# Greasy patch, exposed backbone: designing a minibinder for CheD

Sulfur and aromatic rings dominate this site. Methionines and phenylalanines form a greasy surface, which rewards nonpolar side chains, but exposed backbone runs through it and needs hydrogen-bonding partners. Lysines at the edge add positive charge. A binder has to satisfy all three at once.

The target is a probable chemoreceptor glutamine deamidase, CheD, from an unclassified member of the Spirochaetota. CheD enzymes modify glutamines on bacterial chemoreceptors.

Target sequence: MGNGTYVVKMAEISVIENNGGPPLNLKTTLGSCVGIILTDKKSGVHGLAHIMLPEMLKRDTSLGKYADTAIPALLTEMKEKGAKQKDIRAFLLGGACMFSFTGSVGMAVIGDRNVEAAQRMLGEFDIPVVFQETGGNSGRTVLFNSGTGKVSIKTLQKIT

Starting minibinder, 76 residues: NEDEEEEEEKREERMFQFRENFKSALQKFLQKEPEDGMDLEDFMMEFAIEFAVAFNLDPDAALAEMKKIVKEVKNQ

Co-folded model of the target and the binder:
């Protein structure tokens, strides 16, 4: 059903505009990846990035893959469509640890690292995080509704 | 030389552990009812991210190996 829902896959970003038409939705499914939603209710411009890794250490043209490149890329596209940075608010979702590995102890959890990197980058841009549902051991399907400005979250079954 | 052999043995052990962990997780994934939002490709990618980062494996090699395992399982 082509109902104005934009699915954002790993390493992708998507920006939508709701200028008084029917509500558009941004949808993604997250494990250890982090969904970063930037919303500007005054302009009706909203974006979602599905980041996989905390920072770009080697050259990569996939700007949506990393927290440190995806957030600036989202902001740039949102501002081009009329968003004002002072009005932008952030939602953070995902960053789970879905798998237990036999014999592995004390290793850094990539989900937590993704959350921390996203928080740090948003702080550098003075963007407040007004909603956060991160961590845990289950994947999440997330739907952002541009009409209500709210997220719906479905927690997936554990794979353990 | 001995240092190169030791590193190759460690890499082979990590890949073995990767394959065994993935086979176990895949079996559980395939037994569950499908859920909206996470297909087999999403599952494989998520496993690769969590495991490859934790064990410093090449993500492309990990993904290629997972595809081989899925093909073997489906052909049974």
């Amino acid at each position: 059903m082509g109902n104005g829902t934009y699915v954002v896959k790993m390493a992708e970003i998507s920006v939508i505009e709701n200028n008084g038409g029917p509500p558009l939705n941004l949808k993604t499914t997250l494990g250890s990846c982090v969904g970063i939603i930037l919303t500007d209710k005054k302009s009706g411009v909203h974006g979602l990035a599905h980041i996989m890794l905390p920072e770009m250490l080697k050259r990569d043209t996939s700007l949506g893959k990393y927290a440190d490149t995806a957030i600036p890329a989202l902001l740039t596209e949102m501002k081009e469509k009329g968003a004002k940075q002072k009005d932008i608010r952030a939602f953070l979702l995902g960053g789970a640890c879905m798998f237990s590995f036999t014999g592995s102890v004390g290793m850094a959890v990539i989900g937590d690292r993704n959350v921390e990197a996203a928080q740090r980058m948003l702080g550098e841009f003075d963007i407040p995080v007004v909603f956060q549902e991160t961590g845990g051991n289950s994947g999440r399907t997330v739907l952002f509704n541009s009409g209500t400005g709210k997220v719906s979250i479905k927690t997936l079954q554990k794979i353990t | 030389n001995e240092d190169e052999e030791e590193e190759e043995e460690k890499r082979e052990e990590r890949m073995f552990q990767f394959r065994e962990n993935f086979k176990s997780a895949l079996q559980k994934f395939l037994q569950k009812e499908p859920e909206d939002g996470m297909d087999l490709e999403d599952f494989m990618m998520e496993f690769a991210i969590e495991f490859a980062v934790a064990f410093n494996l090449d993500p492309d090699a990990a993904l290629a190996e997972m595809k081989k395992i899925v093909k073997e399982v489906k052909n049974q």

Structures and effects here are all computed: a modelled interface, not an assay, decides each label. In the starting model, binder helix 1, the following loop and helix 2 make the contacts. Each variant is compared with the current lead, and replaces it only if its predicted effect is positive. Every variant carries several substitutions, so credit is shared unless stated otherwise.

## M45L/F55Y

What happens when two nonpolar helix 2 residues change, M45 to leucine and F55 to tyrosine?

Prediction: the effect is neutral, and the starting design stays the current lead. L45 still packs against target M10, as M45 did. F55 touches target F101 and S104, while Y55 shifts to target M107. Both new side chains remain largely nonpolar, which may be why little changes.

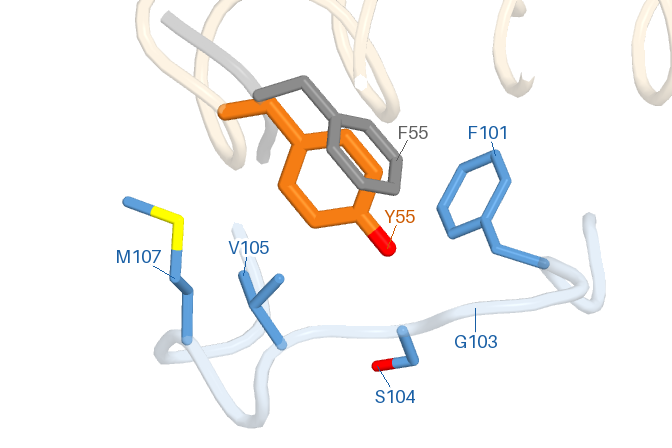
F55Y near target F101, G103, S104, V105 and M107, with the old side chain gray, the new one orange and the target's residues blue. The close-ups each come from a single predicted structure, whose polar contacts are dashed; only those that persist from model to model count as bonds in the text.

## N21Q/D36Y/E46S/E50F

Can helix 1 take N21Q, the loop D36Y, and helix 2 both E46S and E50F?

Prediction: strongly negative, so the lead is unchanged. In the lead, N21 packs on target F101 and D36 pairs with target K27. E46 hydrogen-bonds to target S32, and E50 to the backbone of target M98 and F99. The variant has no reliable modelled placement. A likely factor is that phenylalanine cannot replace the hydrogen bonds of E50.

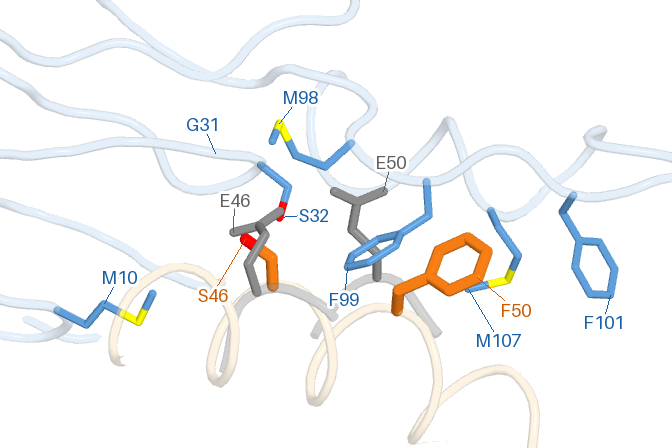
E50F and E46S near target M10, G31, S32, M98, F99, F101 and M107.

## E46S/A54W

How does helix 2 respond to a smaller polar residue at 46 and a large aromatic one at 54?

Prediction: the effect is strongly negative, and the lead stands. E46 packs on target G31, S32, M98 and F99 as well as hydrogen-bonding to S32; A54 only grazes target M107. No dependable pose emerges for the variant. Serine may be too short to cover what E46 covers, though the bulk of W54 could equally be to blame.

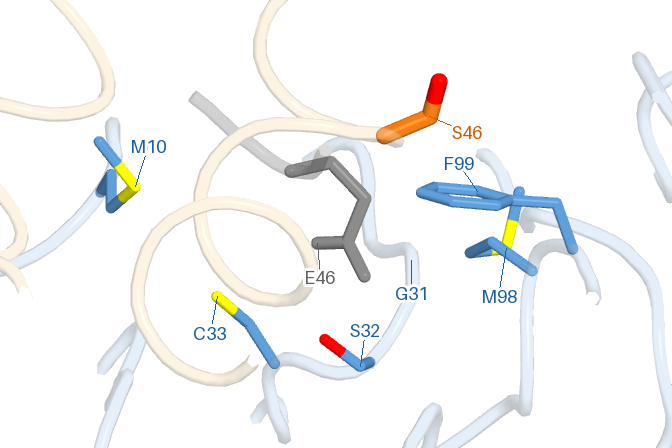
E46S near target M10, G31, S32, C33, M98 and F99.

## F29M/E35A/E46Q/E50M

Does the interface accept methionine at 29 in helix 1, alanine at 35 in the loop, and E46Q with E50M in helix 2?

Prediction: again strongly negative, with no change of lead. F29 has slight contact with target I159, and E35 packs on target L156 and Q157 while hydrogen-bonding to the Q157 backbone. E46 and E50 hold target backbone too. The variant's placement is uncertain, but A35 and M50 probably cannot make the hydrogen bonds they replace.

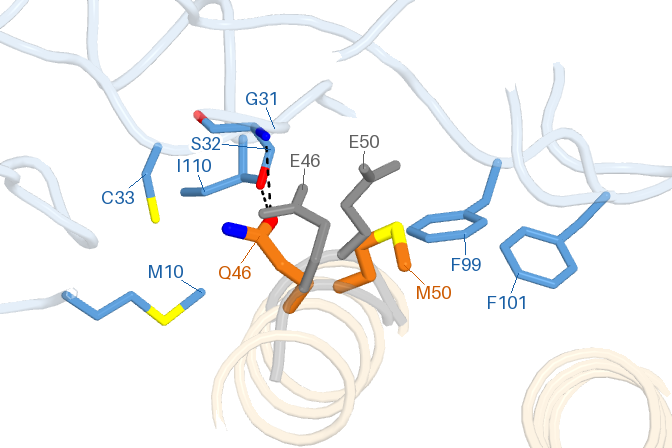
E46Q and E50M near target M10, G31, S32, C33, F99, F101 and I110.

## F29W/E35S/D39E/F47Q

What if F29 becomes tryptophan, the loop takes E35S and D39E, and F47 in helix 2 becomes glutamine?

Prediction: a strongly negative effect leaves the lead in place. F47 packs on target F99 and F101, whereas D39 has no lasting target contact. The model gives no trustworthy interface for the variant. Polar glutamine is probably a poor substitute for phenylalanine between two target aromatics.

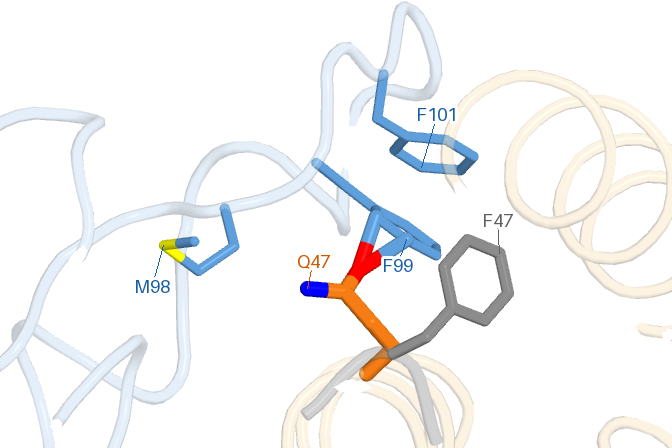
F47Q near target M98, F99 and F101.

## K32R/E35D/M38F/F51Y

Can three loop substitutions, K32R, E35D and M38F, work alongside F51Y in helix 2?

Prediction: negative, and the lead holds. R32 loses K32's hydrogen bond to the backbone of target K158, and D35 keeps target L156 but not Q157. F38 gains target I159 and gives up M98. Y51 no longer reaches target F101, and helix 1 contacts from A25 and K28 disappear. Aspartate's shorter side chain may explain the loss at 35.

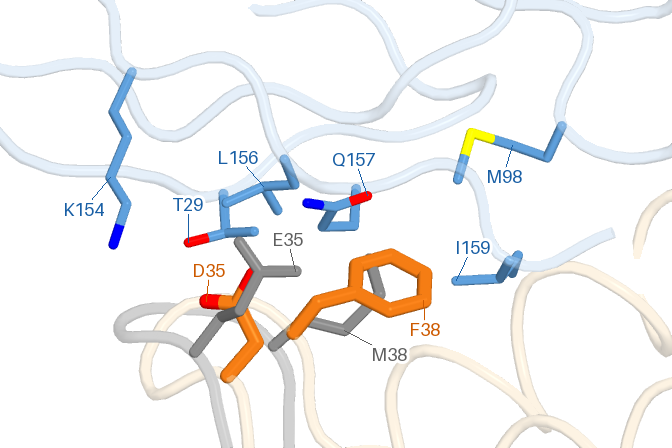
M38F and E35D near target T29, M98, K154, L156, Q157 and I159.

## G37L/A54Q

What do a leucine at loop position 37 and a glutamine at helix 2 position 54 do?

Prediction: the effect is positive, and this variant becomes the current lead. G37's backbone hydrogen bond to target T29 gives way to L37 packing on target Q157. Q54 packs on target M107, which A54 merely grazed. Nearby, the backbones of E33 and E35 now bond to target Q157, and D36 forms a salt bridge with target K154. Larger side chains at 37 and 54 probably bury more surface.

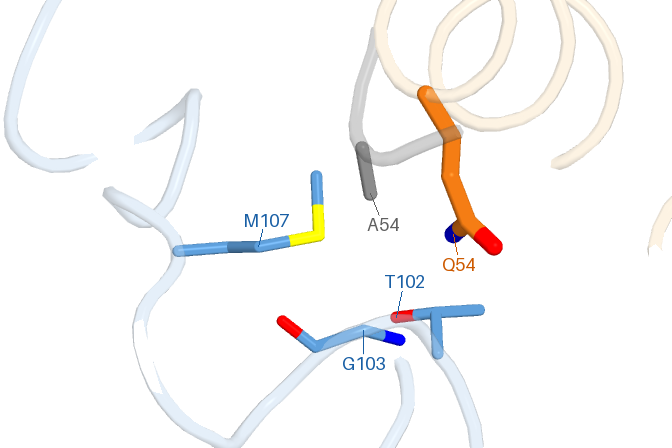
A54Q near target T102, G103 and M107.

## E46L/I49E

In helix 2, how does the lead respond to a nonpolar residue at 46 and a charged one at 49?

Prediction: strongly negative; G37L/A54Q remains the lead. E46 hydrogen-bonds to target S32, and I49 packs on target M10, M52 and I110. The variant has no convincing pose. The polarity is probably wrong at both positions: leucine cannot hydrogen-bond through its side chain, and glutamate puts charge among nonpolar residues.

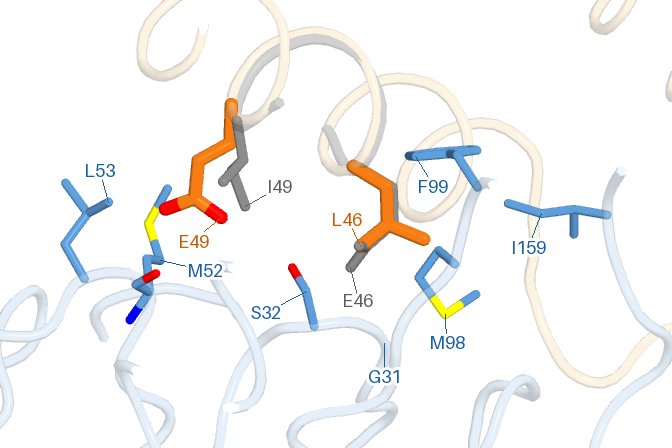
I49E and E46L near target G31, S32, M52, L53, M98, F99 and I159, with the variant laid onto the earlier design's pose.

## E35D/M38L/E46D/P59E

Can E35D and M38L in the loop, E46D in helix 2 and P59E in helix 3 improve the lead together?

Prediction: the effect is negative, and the lead is kept. E59 gains a salt bridge with target K65, and D46 keeps its hydrogen bonds to target S32 but loses M98. L38 trades target I159 for T29, while the backbone bond at 35 moves from target Q157 to K154. With gains and losses mixed, the contacts do not explain the result.

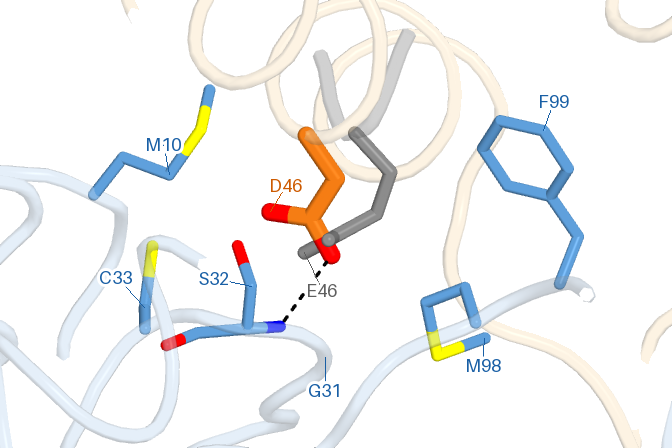
E46D near target M10, G31, S32, C33, M98 and F99.

## N21Q/E46N/I49L/Q54K

What follows from N21Q in helix 1 with E46N, I49L and Q54K in helix 2?

Prediction: a positive effect, so all four join G37L in the new lead. Q21 keeps target F101 and adds T102, including a hydrogen bond to its backbone. N46 bonds to the backbone of target G31 and S32 and still packs on M98. L49 narrows its contact to target M52, while K54 touches F101 as well as M107. Longer, polar Q21 may help by reaching more of the target.

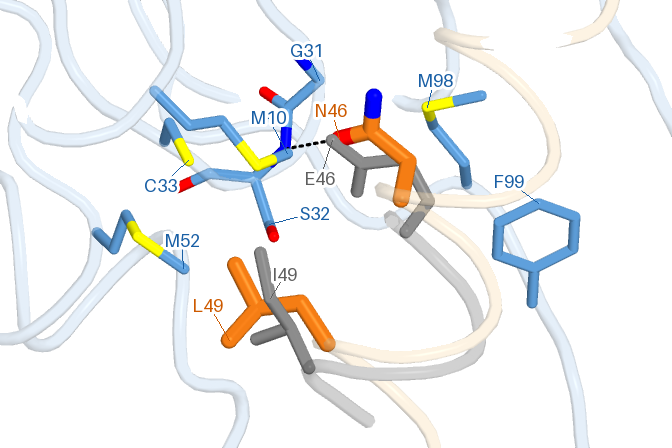
E46N and I49L near target M10, G31, S32, C33, M52, M98 and F99.

## M38F/L49V

Does an aromatic at 38 in the loop combine well with a smaller nonpolar residue at 49 in helix 2?

Prediction: strongly negative, leaving the lead as it was. F38 actually touches more, adding target T29 and I159 to M98 and L156. V49, however, has only marginal contact where L49 packed on target M52, and D36 stops packing on target K154. Valine's smaller size may leave the methionine region underfilled.

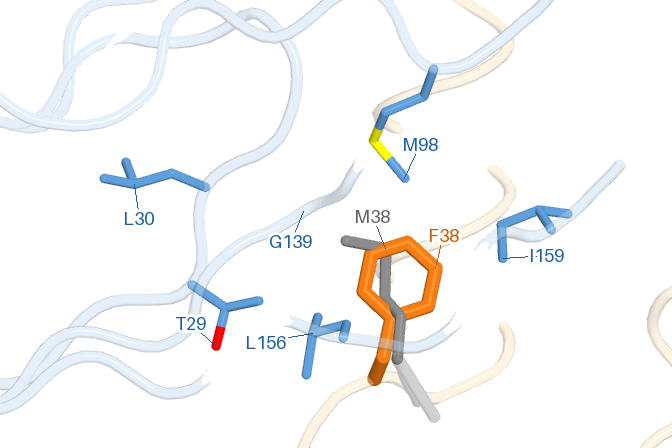
M38F near target T29, L30, M98, G139, L156 and I159.

## E35P/M45V/L49F/K54P

How does the lead fare with prolines at 35 and 54, valine at 45 and phenylalanine at 49?

Prediction: the effect is strongly negative, and the lead is retained. In it, the backbone of E35 bonds to target Q157, M45 packs on target M10, L49 on M52, and K54 on F101 and M107. No sound pose is found for the variant. Proline disfavors the middle of a helix, so K54P is a plausible contributor.

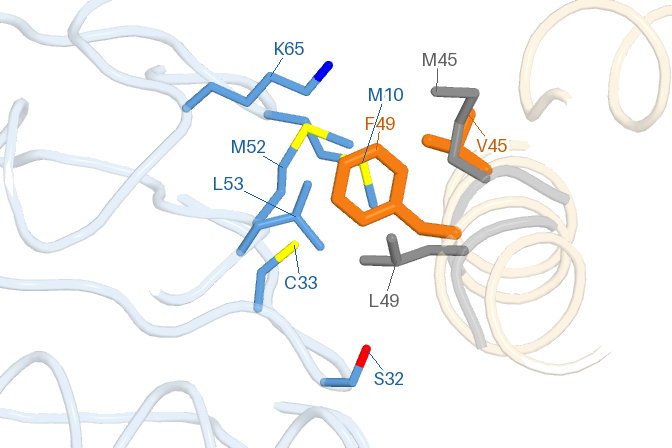
L49F and M45V near target M10, S32, C33, M52, L53 and K65, with the variant laid onto the earlier design's pose.

## D36Y/F51Y

Can tyrosine serve at both loop position 36 and helix 2 position 51?

Prediction: strongly negative, so neither substitution is carried forward here. Y51 still packs on target F101, as F51 did. Y36 packs on target Q157 and I159 but gives up D36's salt bridge with target K154, and backbone bonds from E33 and E35 to target Q157 vanish. Losing the negative charge beside a lysine is the likelier problem.

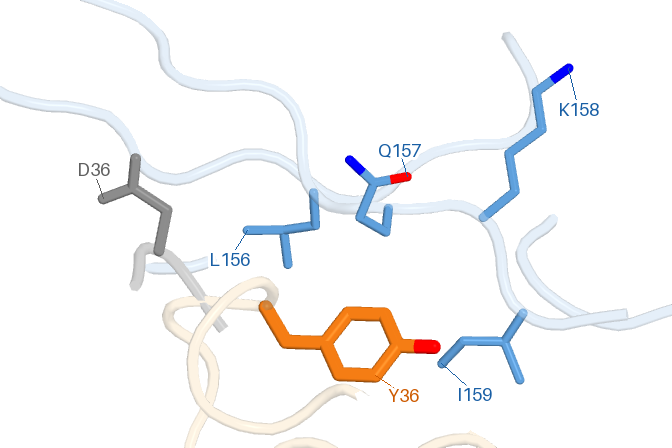
D36Y near target L156, Q157, K158 and I159, with the old binder laid onto the new pose.

## Q17E/F18G/F29Y/F51Y

What do Q17E, F18G and F29Y in helix 1 do when joined by F51Y in helix 2?

Prediction: positive, and all four substitutions enter the current lead. Positions 17 and 18 have no steady target contact before or after. Y29 still packs on target I159, and Y51 on F101. The listed contacts therefore do not account for the gain; at most, they show that tyrosine can keep the aromatic packing at 29 and 51.

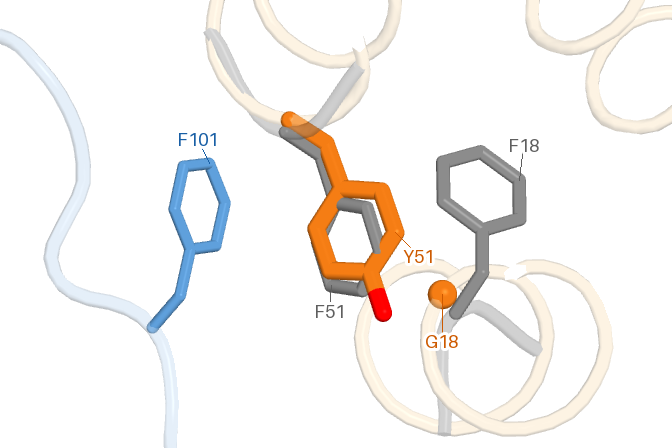
F51Y and F18G near target F101.

## R14G/Q21K/L49G/F55I

How much do R14 and Q21 in helix 1, and L49 and F55 in helix 2, matter when they become glycine, lysine, glycine and isoleucine?

Prediction: the effect is strongly negative, and the lead stays. K21 keeps target F101 but loses T102. G49 gives up packing on target M10 and M52, and I55 loses F101, G103 and S104. R14 had only a faint contact with G103. Glycine has no side chain to fill the space left by L49, a likely part of the loss.

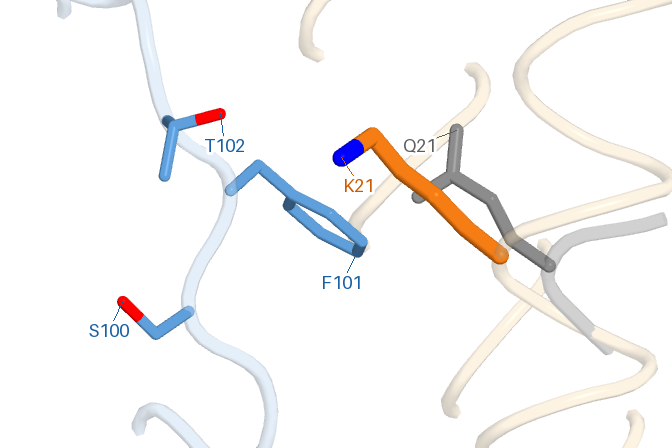
Q21K near target S100, F101 and T102.

## Y29F/E35L/E50Q/V53L

Will the lead accept Y29F in helix 1, E35L in the loop, and E50Q with V53L in helix 2?

Prediction: strongly negative; the lead does not move. Y29 packs on target I159, V53 on I110, and E50 hydrogen-bonds to the backbone of target M98 and F99. The variant's pose is not reliable. Glutamine is polar but uncharged, so the charge of E50 may matter, though the other three substitutions leave that open.

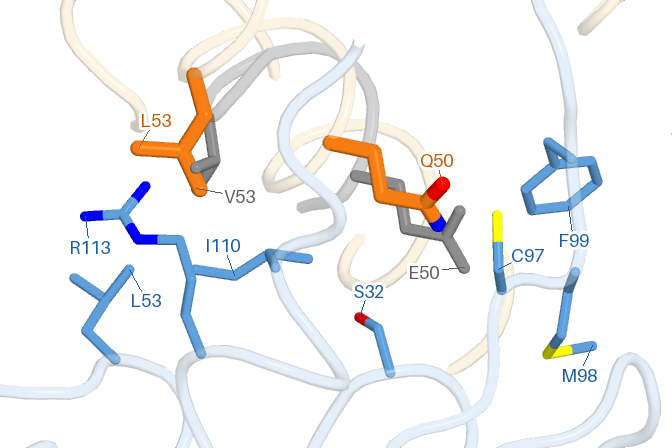
E50Q and V53L near target S32, L53, C97, M98, F99, I110 and R113.

## R14Y/D36K

What changes when R14 in helix 1 becomes tyrosine and D36 in the loop becomes lysine?

Prediction: negative, with the lead preserved. Y14 gains packing on target G103. K36 keeps the backbone hydrogen bond to target Q157 but loses the salt bridge with target K154, and L37 no longer packs on Q157. Placing one lysine near another probably costs more than Y14 returns.

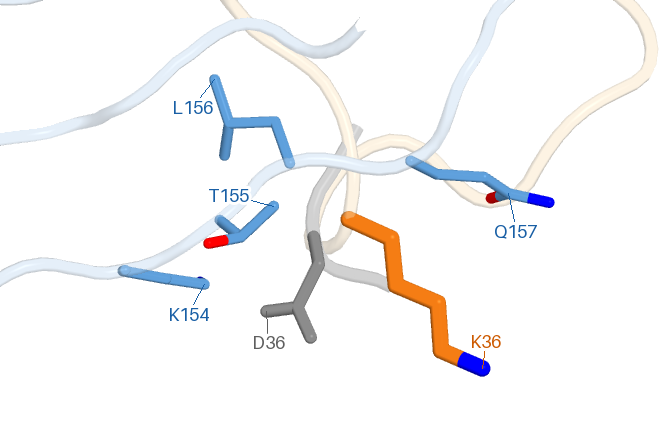
D36K near target K154, T155, L156 and Q157.

## K32H/L37I/M38L/F55I

Can the loop take K32H, L37I and M38L while helix 2 takes F55I?

Prediction: the effect is negative, and nothing is carried forward. H32 keeps target I159 but loses the hydrogen bond to the K158 backbone. I37 adds I159 to Q157, L38 drops T29, and I55 retains only S104 from F55's contacts with F101, G103 and S104. Swapping an aromatic for isoleucine probably weakens the match to F101.

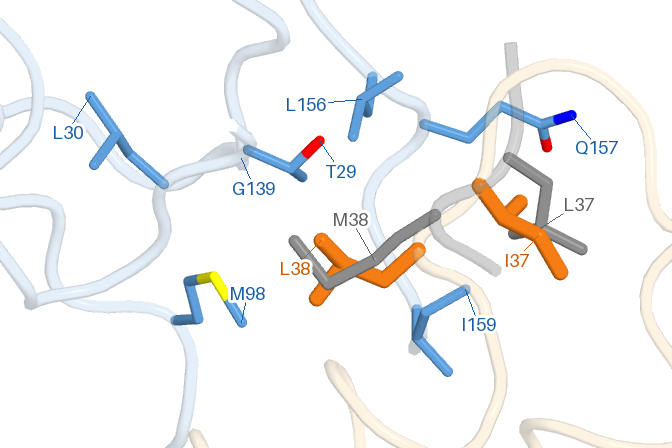
M38L and L37I near target T29, L30, M98, G139, L156, Q157 and I159.

## A25V/P34N

Is there room for a larger A25V in helix 1 and a polar P34N in the loop?

Prediction: negative, so the lead survives. V25 gains packing on target I159, and N34 touches Q157 as lightly as P34 did. Meanwhile Q21 swaps its hydrogen bond at target T102 for one at S100, and K32 loses I159. The extra bulk of V25 may disturb its neighbors, but the contacts do not settle it.

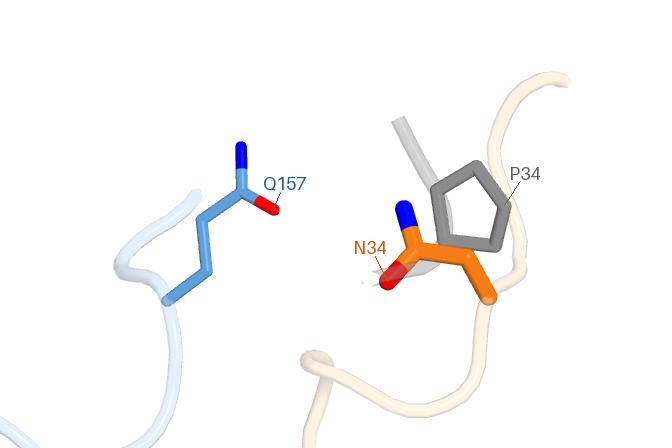
P34N near target Q157.

## The final design

The overall best is the variant that brought in Q17E/F18G/F29Y/F51Y, on top of G37L, N21Q, E46N, I49L and lysine at 54. Against the starting design, its predicted effect is strongly positive.

Final sequence: NEDEEEEEEKREERMFEGREQFKSALQKYLQKEPEDLMDLEDFMMNFALEYAVKFNLDPDAALAEMKKIVKEVKNQ

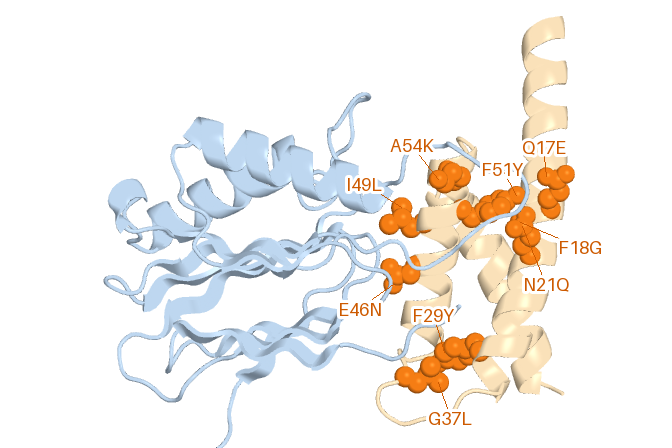
The whole final complex, with the target pale blue, the binder pale orange, and side chains that differ from the start as orange spheres.

## What this target wants from a binder

The predictions favor a helix 2 that is greasy but not uniformly so. F47 and F55 offer aromatic surface to target F99 and F101; glutamine at 47 and isoleucine at 55 appear only in negative variants. Position 51 accepts tyrosine in the lead. Position 49 suits leucine, facing target M10 and M52, while valine, phenylalanine, glycine and glutamate all coincide with losses.

Two polar positions interrupt that surface. Asparagine at 46 serves the backbone of target G31 and S32, and E50 serves that of M98 and F99. Phenylalanine, methionine and glutamine at 50 all fall in strongly negative variants, so glutamate is the safer choice.

In the loop, keep an acid at 36 for target K154, since tyrosine and lysine both accompany losses. Leucine at 37 and methionine at 38 are the favored nonpolar pair, and K32 is best left alone. In helix 1, glutamine at 21 and tyrosine at 29 belong to the lead.

Avoid proline within helix 2, charge facing the methionines, and changes that add contacts while disturbing backbone hydrogen bonds. Because substitutions were always tested in groups, these are preferences to test one at a time, not settled rules.